# Substitutions in a minibinder against a Bacillota short-chain dehydrogenase

The target was a short-chain dehydrogenase (D-alanine transfer protein) from Bacillota.

Target sequence: MELKNKKIVVTGGTSGIGLAFAKKLAAIGNQIIIGSRSKEKITEVVKYNKNISGHQVDVSNQESVERFYKQAIAEFKNIDIVINSAGIMRHYNLLDERVTPKKLQAEIQTNLVGTINIDQVFLPILRKQTESMIINVSSGLANLSSAAHPMYSASKAGVHMFTDALREQLHFAGEDHVHIVELVPPLVAETNLEKDVNSQNTPVNIKWSDLINEAIKGIEENSIRVDAGMAKEMRKMVQPILIKTKGN

Starting binder sequence: MTLQEQMEQLMREMREVLAEAAAAQQNEAVRIPAGALYQFVAELSYMAREVLFGESDEPDPEQEPASDASKRLNLRYFQSRFNALREMVRELQ

Predicted starting complex, target first:
């Protein structure tokens, strides 16, 4: 799919990888609607970025998602691409009796249910396009960090499995024109951890712009999974790390 | 050592290994695995800073600070993962 003159919706578009996608895609000739919970952050992004507009959405809230969809359709008429990058990451001690099941569900509701809500609501208009796409952002770090962030890890594993199931259903329905892409980013792109090391010899600088350019290439090639930055090499290496830290 | 001293030592050691992994990337024979290990240590360091010290690039006001019991548990977890990563970085030499 060529990423030019497309109408694109990005949830989580006010920070992180969602903002990076929104800015890059707008710069190369697309129209963008961003969604997030923060009206203030939306206003700031829209002020400085031509071809980006925005509306509030809480992806965990079905009624909010339905209002957001109606606003997007009123503005765009057609939608070519939906990017699900809204998410939260929290740490918990599951052994702490003060941690309740309700507190543990926030990441499930936002990261997983929120992705499902958006995909289900937008899928009918995406199916009507000659060619359309859903990009669901998962995480490559669930295997390494799962003990500290158990619900984040669970939610992102759920996004992976849901994305696979949706892709299979569209394929068996004969609707391969709706491309379903899982994007697997690193956690710490654009965090300035390199400042603490002060290393000028780090050729694998992970900037959002480089990660987004790599992701765009995989998307234009119709890849079903895009591992950005070092994520592919990290996935190959995670099993030896897990073996060395098990049961010691 | 105190819990605080153990946490600070882990962060210092992670910083040292980040420098080692960064330097290893100059060797073409190991540049790709050295880059992957750099990224693993960097991300582990970010998570440790967030959990153990409450430091985050995108603070969540609904995130409660870790208790001392939670810090002790997570310190063991982070140390275990770091020990494996440190060994792998040093084997590139």
């Amino acid at each position: 799919m060529e990423l030019k003159n497309k109408k694109i919706v990005v949830t989580g578009g006010t920070s992180g990888i969602g903002l990076a996608f929104a800015k890059k895609l707008a710069a190369i000739g697309n129209q963008i609607i961003i969604g997030s919970r923060s009206k203030e952050k939306i206003t700031e992004v829209v002020k400085y970025n031509k071809n980006i507009s925005g509306h509030q959405v809480d992806v965990s809230n079905q009624e909010s998602v339905e209002r957001f969809y109606k606003q997007a359709i009123a503005e765009f008429k057609n939608i070519d691409i939906v990017i699900n990058s809204a998410g939260i990451m929290r740490h918990y001690n599951l052994l702490d009796e003060r941690v309740t099941p309700k507190k543990l569900q926030a990441e499930i509701q936002t990261n997983l249910v929120g992705t499902i809500n958006i995909d289900q609501v937008f899928l009918p208009i995406l199916r009507k396009q000659t060619e359309s796409m859903i990009i669901n952002v998962s995480s490559g770090l669930a295997n390494l960090s799962s003990a500290a962030h158990p619900m984040y890890s669970a939610s992102k594993a759920g996004v992976h499995m849901f994305t696979d199931a949706l892709r299979e259903q569209l394929h068996f329905a004969g609707e391969d024109h709706v491309h379903i892409v899982e994007l697997v980013p690193p956690l710490v792109a654009e965090t300035n951890l390199e400042k603490d090391v002060n290393s000028q010899n780090t050729p694998v600088n992970i900037k959002w712009s480089d990660l987004i350019n790599e992701a765009i290439k995989g998307i234009e090639e119709n890849s079903i999974r895009v591992d950005a930055g070092m994520a592919k090499e990290m996935r190959k290496m995670v099993q030896p790390i897990l073996i060395k830290t098990k049961g010691n | 050592m105190t819990l605080q001293e153990q946490m600070e030592q882990l962060m210092r050691e992670m910083r040292e290994v980040l420098a080692e992994a960064a330097a290893a990337q100059q060797n073409e024979a190991v540049r790709i695995p050295a880059g992957a290990l750099y990224q693993f240590v960097a991300e582990l360091s970010y998570m440790a800073r967030e959990v153990l010290f409450g430091e985050s690039d995108e603070p969540d006001p609904e995130q409660e600070p870790a208790s001392d019991a939670s810090k002790r548990l997570n310190l063991r977890y982070f140390q275990s993962r770091f020990n494996a990563l440190r060994e792998m970085v040093r084997e590139l030499q």

All structures and effects described here were predicted by a model, not measured, and real binding may differ.

## 1. Tyr77→Asn

The starting design served as the first template, the best design so far against which a variant was compared. Its Tyr77, in helix 3, rested against target Ala147. Tyr77→Asn was predicted to impair binding severely. The model found no reliable placement for the variant, perhaps because a short amide could not cover the surface that the ring had.

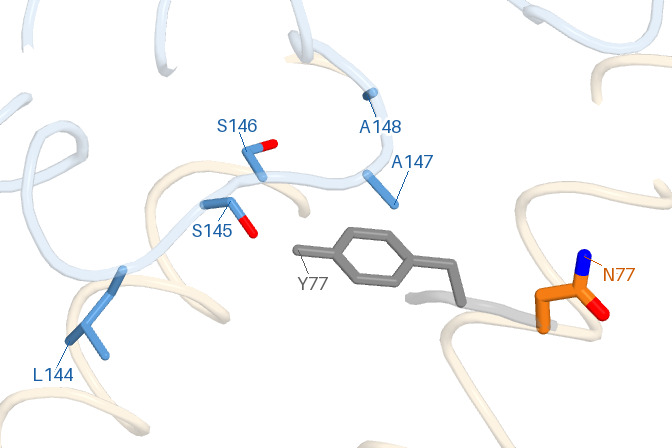
Tyr77→Asn near target Leu144 to Ala148, with the old side chain in gray, the new one in orange and target residues in blue. Each close-up shows one of several predicted models, with close polar atoms joined by dashes; the description keeps to bonds found in a majority of the models.

## 2. Glu43→Gln

In binder helix 2, Glu43 hydrogen-bonded to the backbone of target Leu187 and touched Leu187 and Val188. Glu43→Gln was predicted to be deleterious. Glutamine hydrogen-bonded to both residues' backbones and contacted target Leu141 and Leu187, while binder Arg15 and Phe40 gained contacts. These gains did not explain the decline, which may have reflected the loss of the negative charge.

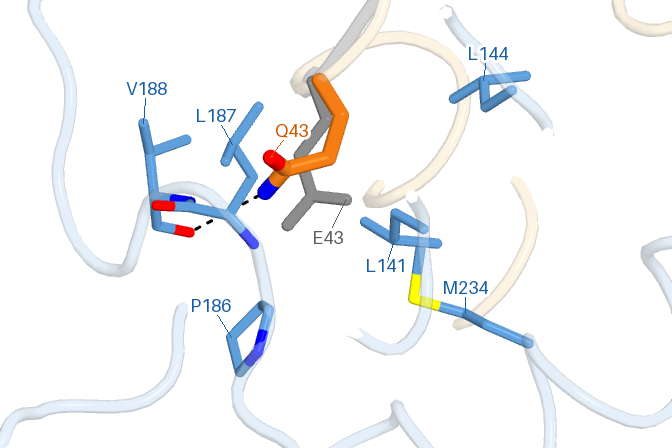
Glu43→Gln with target Leu141, Leu187 and Val188.

## 3. Tyr77→Glu

Tyr77→Glu put a carboxylate in place of the binder ring that lay against target Ala147. By the model, this variant was far less likely to bind, and its position on the target was uncertain. A flexible, charged side chain was probably a poor partner for the nonpolar alanine.

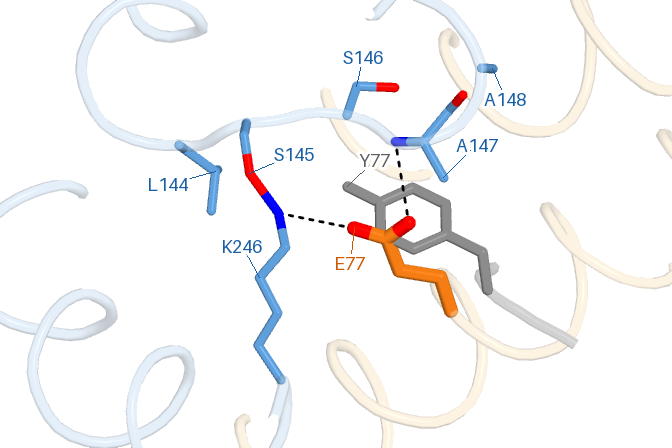
Tyr77→Glu beside target Ser146, Ala147 and Ala148.

## 4. Glu64→Arg

Glu64, in the binder loop between helices 2 and 3, formed a salt bridge with target Lys103. The charge reversal Glu64→Arg was predicted to improve binding, and the variant became the template. Arginine sat near the like-charged Lys103, so local contacts did not account for the gain. Elsewhere, binder Ala36 reached target Met234 and Met237, and binder Phe40 reached Met237, suggesting a closer fit of helix 2.

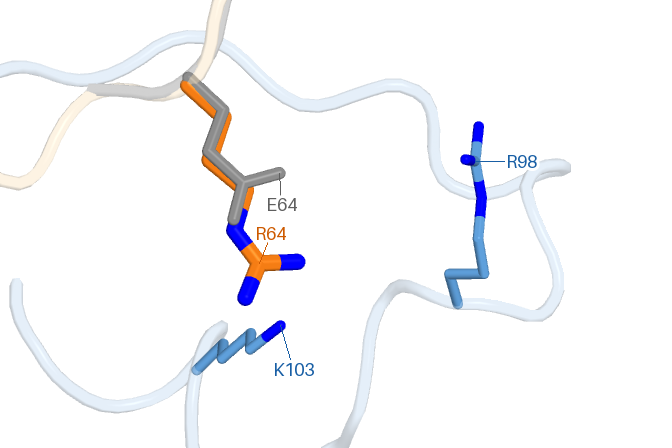
Glu64→Arg with target Arg98 and Lys103.

## 5. Tyr46→Phe

Binder Tyr46, in helix 2, leaned on target Val188. Tyr46→Phe, which removed only the hydroxyl, was predicted to destabilize the complex greatly. No dependable binding mode emerged. The hydroxyl appeared to matter, although the template's contacts showed no hydrogen bond to the target that would explain why.

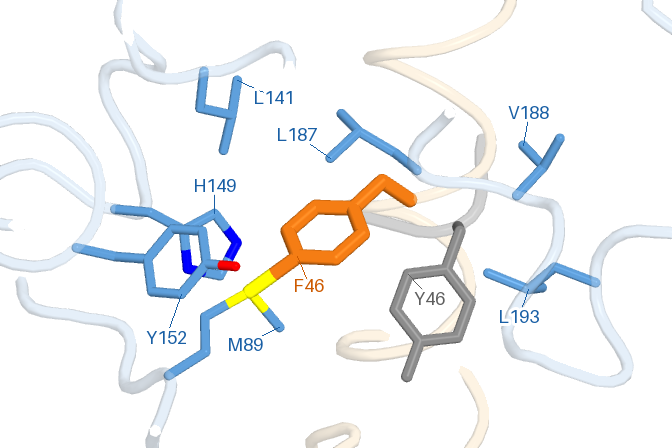
Tyr46→Phe among target residues including His149, Leu187 and Val188.

## 6. Tyr77→His

In the current template, binder Tyr77 touched target Ser146 and Ala147. Tyr77→His was predicted to be strongly deleterious. Histidine kept Ala147 but not Ser146, and contacts shifted elsewhere: binder Phe40 and Met47 gained partners, while Ala36, Leu73 and Glu87 lost some. Together with the asparagine and glutamate results, this suggested that the site needed a large aromatic ring.

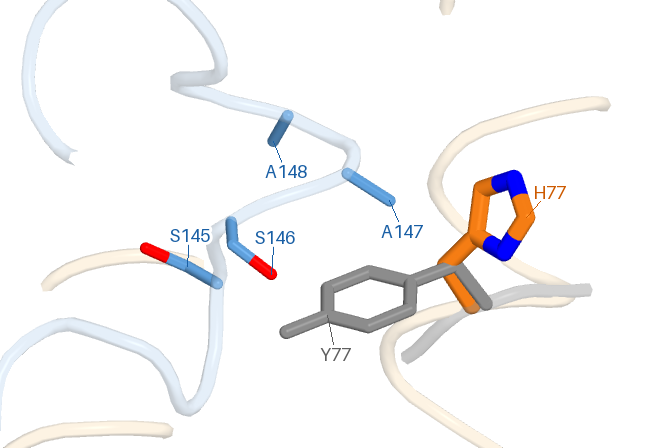
Tyr77→His alongside target Ser145 to Ala148.

## 7. Glu43→Gln

Glu43→Gln was tested again, now in the Arg64 template, where binder Glu43 still touched target Leu187 and hydrogen-bonded to its backbone. The model rated this variant much less likely to bind. Glutamine contacted Leu187 and Val188 without that hydrogen bond, and the bonds from binder Gln39 to the target Val188 backbone and from binder Gln63 to target His91 also disappeared. A carboxylate, the stronger hydrogen-bond acceptor, may have anchored this stretch of backbone better than an amide.

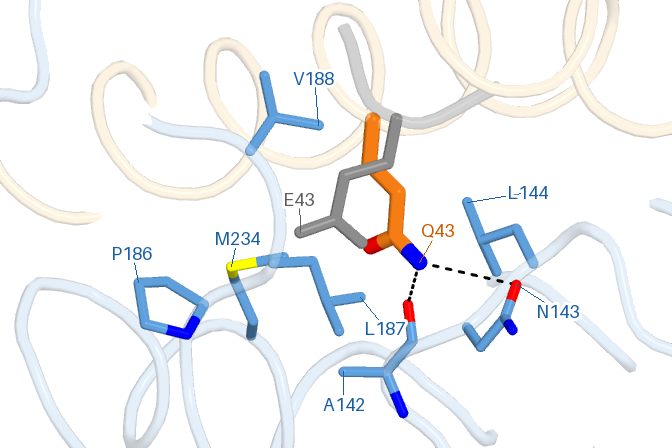
Glu43→Gln near target Pro186, Leu187 and Val188.

## 8. Asp57→Glu

Asp57, in the binder loop, had no lasting contact with the target. Asp57→Glu kept the charge and added a methylene group. It was predicted to impair binding sharply, and the variant could not be placed with confidence. Interface contacts offered no explanation, though the shorter aspartate may have helped shape the loop.

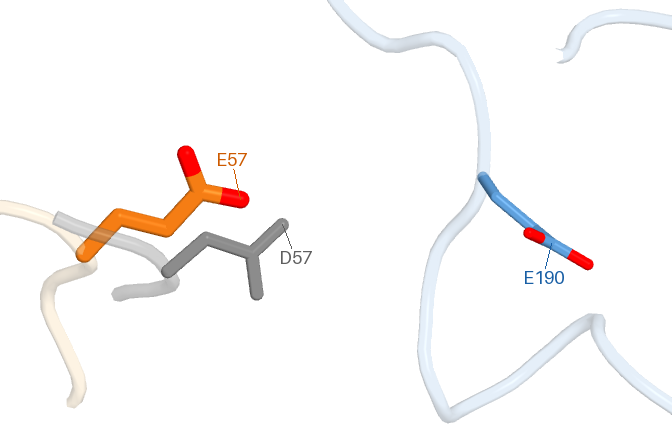
Asp57→Glu near target Glu190, with the variant superimposed on the template's pose.

## 9. Phe40→Met

Phe40, in binder helix 2, sat in a hydrophobic patch formed by target Leu144, Met234, Met237 and Ile241. Phe40→Met was predicted to be highly deleterious, leaving the arrangement of the complex unresolved. Methionine is also nonpolar, but its slim, flexible chain probably filled the patch less well than a rigid ring.

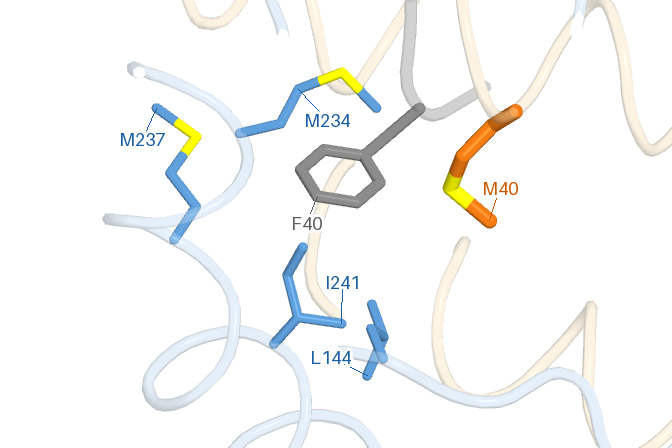
Phe40→Met with target Leu144, Met234, Met237 and Ile241, the variant being overlaid on the template's pose.

## 10. Gln25→Met

Gln25, in binder helix 1, only grazed target Pro203 and Val204. Gln25→Met was predicted to stabilize the complex and was carried forward with Arg64. Methionine settled against target Thr202, Pro203 and Val204. Binder Leu18 also reached target Leu193 and binder Met47 reached target Ser146, although binder Gln63 lost a hydrogen bond to target His91. The thioether likely suited the nonpolar proline and valine better than an amide had.

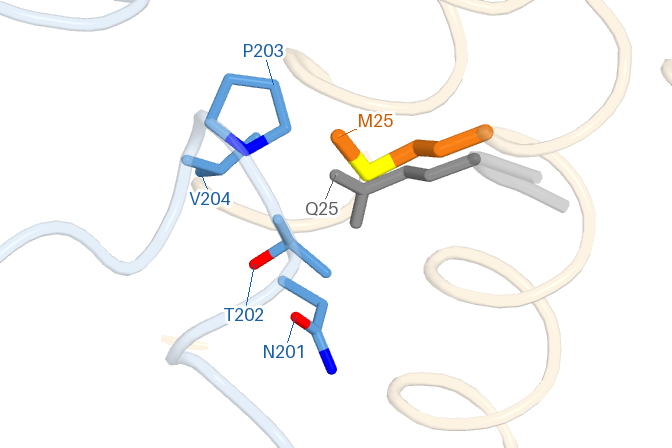
Gln25→Met beside target Thr202, Pro203 and Val204.

## 11. Tyr46→Ser

Tyr46→Ser kept a hydroxyl but removed the binder ring that contacted target Leu187 and Val188. It was predicted to impair binding heavily, and the model did not settle on a trustworthy complex. Given the phenylalanine result, the site seemed to require both the ring and the hydroxyl at its tip.

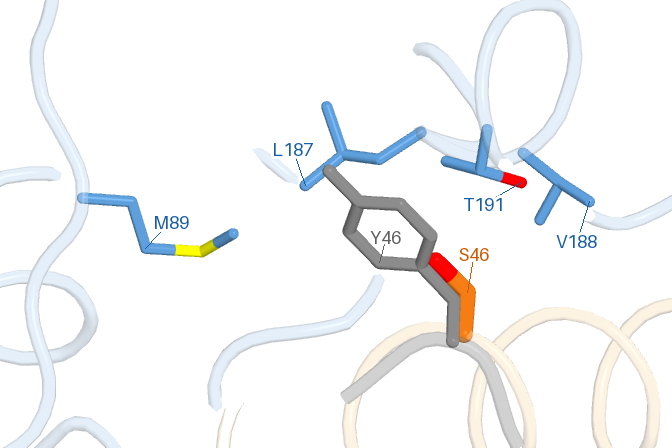
Tyr46→Ser with target Met89, Leu187, Val188 and Thr191.

## 12. Val51→Gln

Val51, in binder helix 2, lay against target His91. With Val51→Gln, the binder was far less likely to bind, by the model, and had no well-defined position. A longer, polar side chain may have fitted poorly where compact valine had met the imidazole ring.

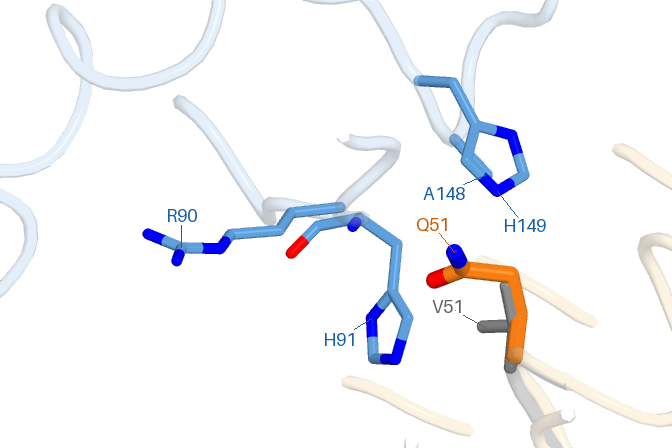
Val51→Gln near target Arg90, His91 and His149, with the variant aligned to the template's pose.

## 13. Phe40→Met

Phe40→Met was repeated in the Met25 template, where binder Phe40 still contacted target Leu144, Met234, Met237 and Ile241. The substitution was again predicted to destabilize the complex greatly. This time methionine was placed in the patch, but touched Val238 instead of Ile241. Other contacts rearranged: binder Met47 and Tyr77 left target Ser146, and binder Arg64 approached the like-charged target Arg98. The ring may therefore have helped to set the position of the whole binder.

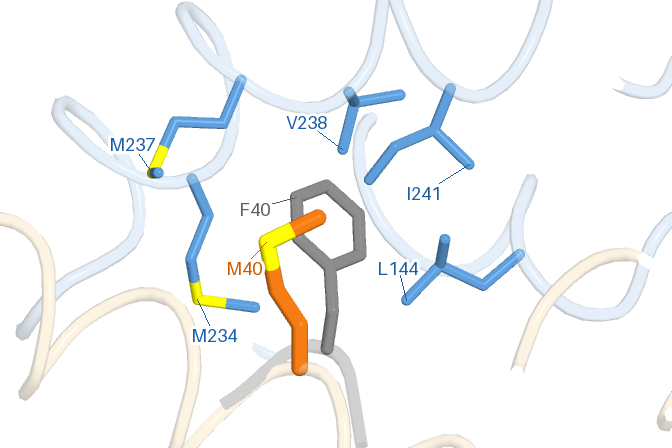
Phe40→Met among target Leu144, Met234, Met237, Val238 and Ile241.

## 14. Asn74→Phe

Asn74, in binder helix 3, made only marginal contact with target Ala148. Asn74→Phe was predicted to be beneficial, and this variant became the template. The ring rested against target Tyr92, Asn93 and Ala148. Binder Gln63 regained its hydrogen bond to target His91, while binder Arg15 lost contact with target Leu193. Phenylalanine probably filled space between the target loops that asparagine had left open.

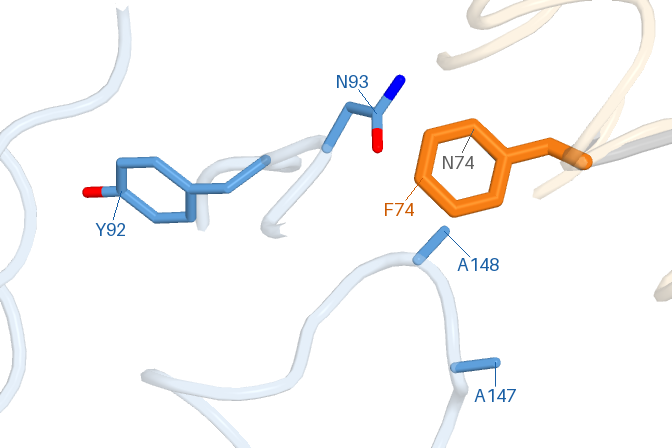
Asn74→Phe with target Tyr92, Asn93, Ala147 and Ala148.

## 15. Glu43→Leu

Glu43→Leu placed a nonpolar side chain where binder Glu43 had touched target Leu187 and hydrogen-bonded to its backbone. Binding was predicted to be severely impaired. Leucine kept the contact but could not form the bond, and binder Tyr46, Met47 and Arg81 lost contact with target Val188, Leu187 and Leu144, respectively. As with glutamine, the result pointed to a need for the carboxylate despite the hydrophobic surroundings.

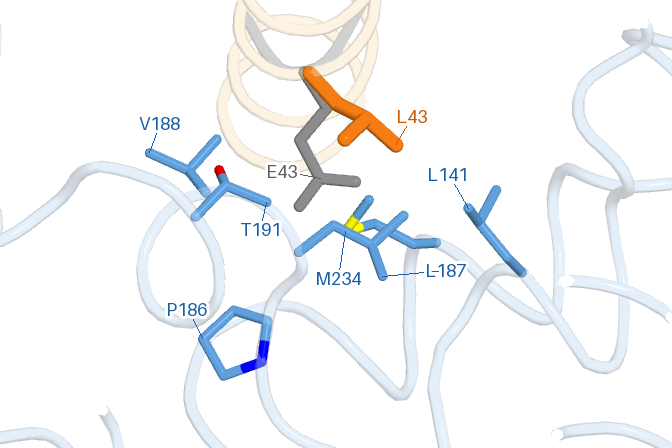
Glu43→Leu near target Leu141, Leu187 and Val188.

## Final design and target preferences

The best design combined Gln25→Met, Glu64→Arg and Asn74→Phe. It had a confidently modelled interface and was predicted to bind far better than the starting design.

Final binder sequence: MTLQEQMEQLMREMREVLAEAAAAMQNEAVRIPAGALYQFVAELSYMAREVLFGESDEPDPEQRPASDASKRLFLRYFQSRFNALREMVRELQ

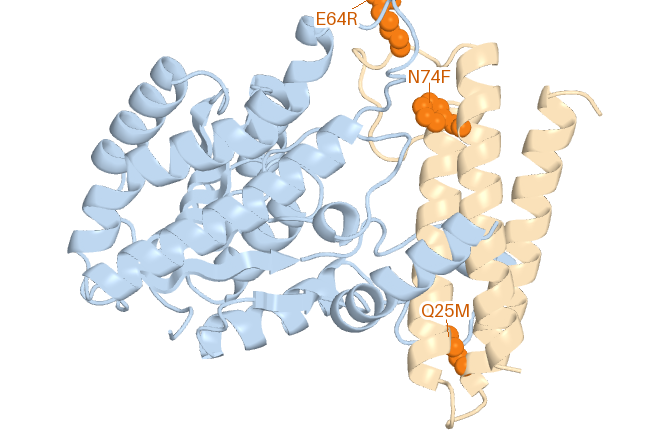
The final complex, with the target in pale blue, the binder in pale orange and the substituted side chains as orange spheres.

The predictions favored an interface carried by binder helices 2 and 3. They called for a rigid aromatic ring at position 40 in the target's Leu144, Met234, Met237 and Ile241 patch, and for tyrosines at position 46, against target Leu187 and Val188, and position 77, against target Ser146 and Ala147. Position 43 favored glutamate, bonded to the target Leu187 backbone, and position 51 a compact nonpolar residue beside target His91.

Predicted gains came from placing hydrophobic side chains where polar ones had made little contact: methionine at binder position 25 by target Pro203, and phenylalanine at position 74 by target Tyr92 and Ala148. Arginine was preferred to glutamate at position 64, for unclear reasons. The predictions argued against shrinking the binder's aromatic anchors, removing the Tyr46 hydroxyl, neutralizing Glu43, putting a longer polar residue in place of Val51, or lengthening Asp57 in the loop.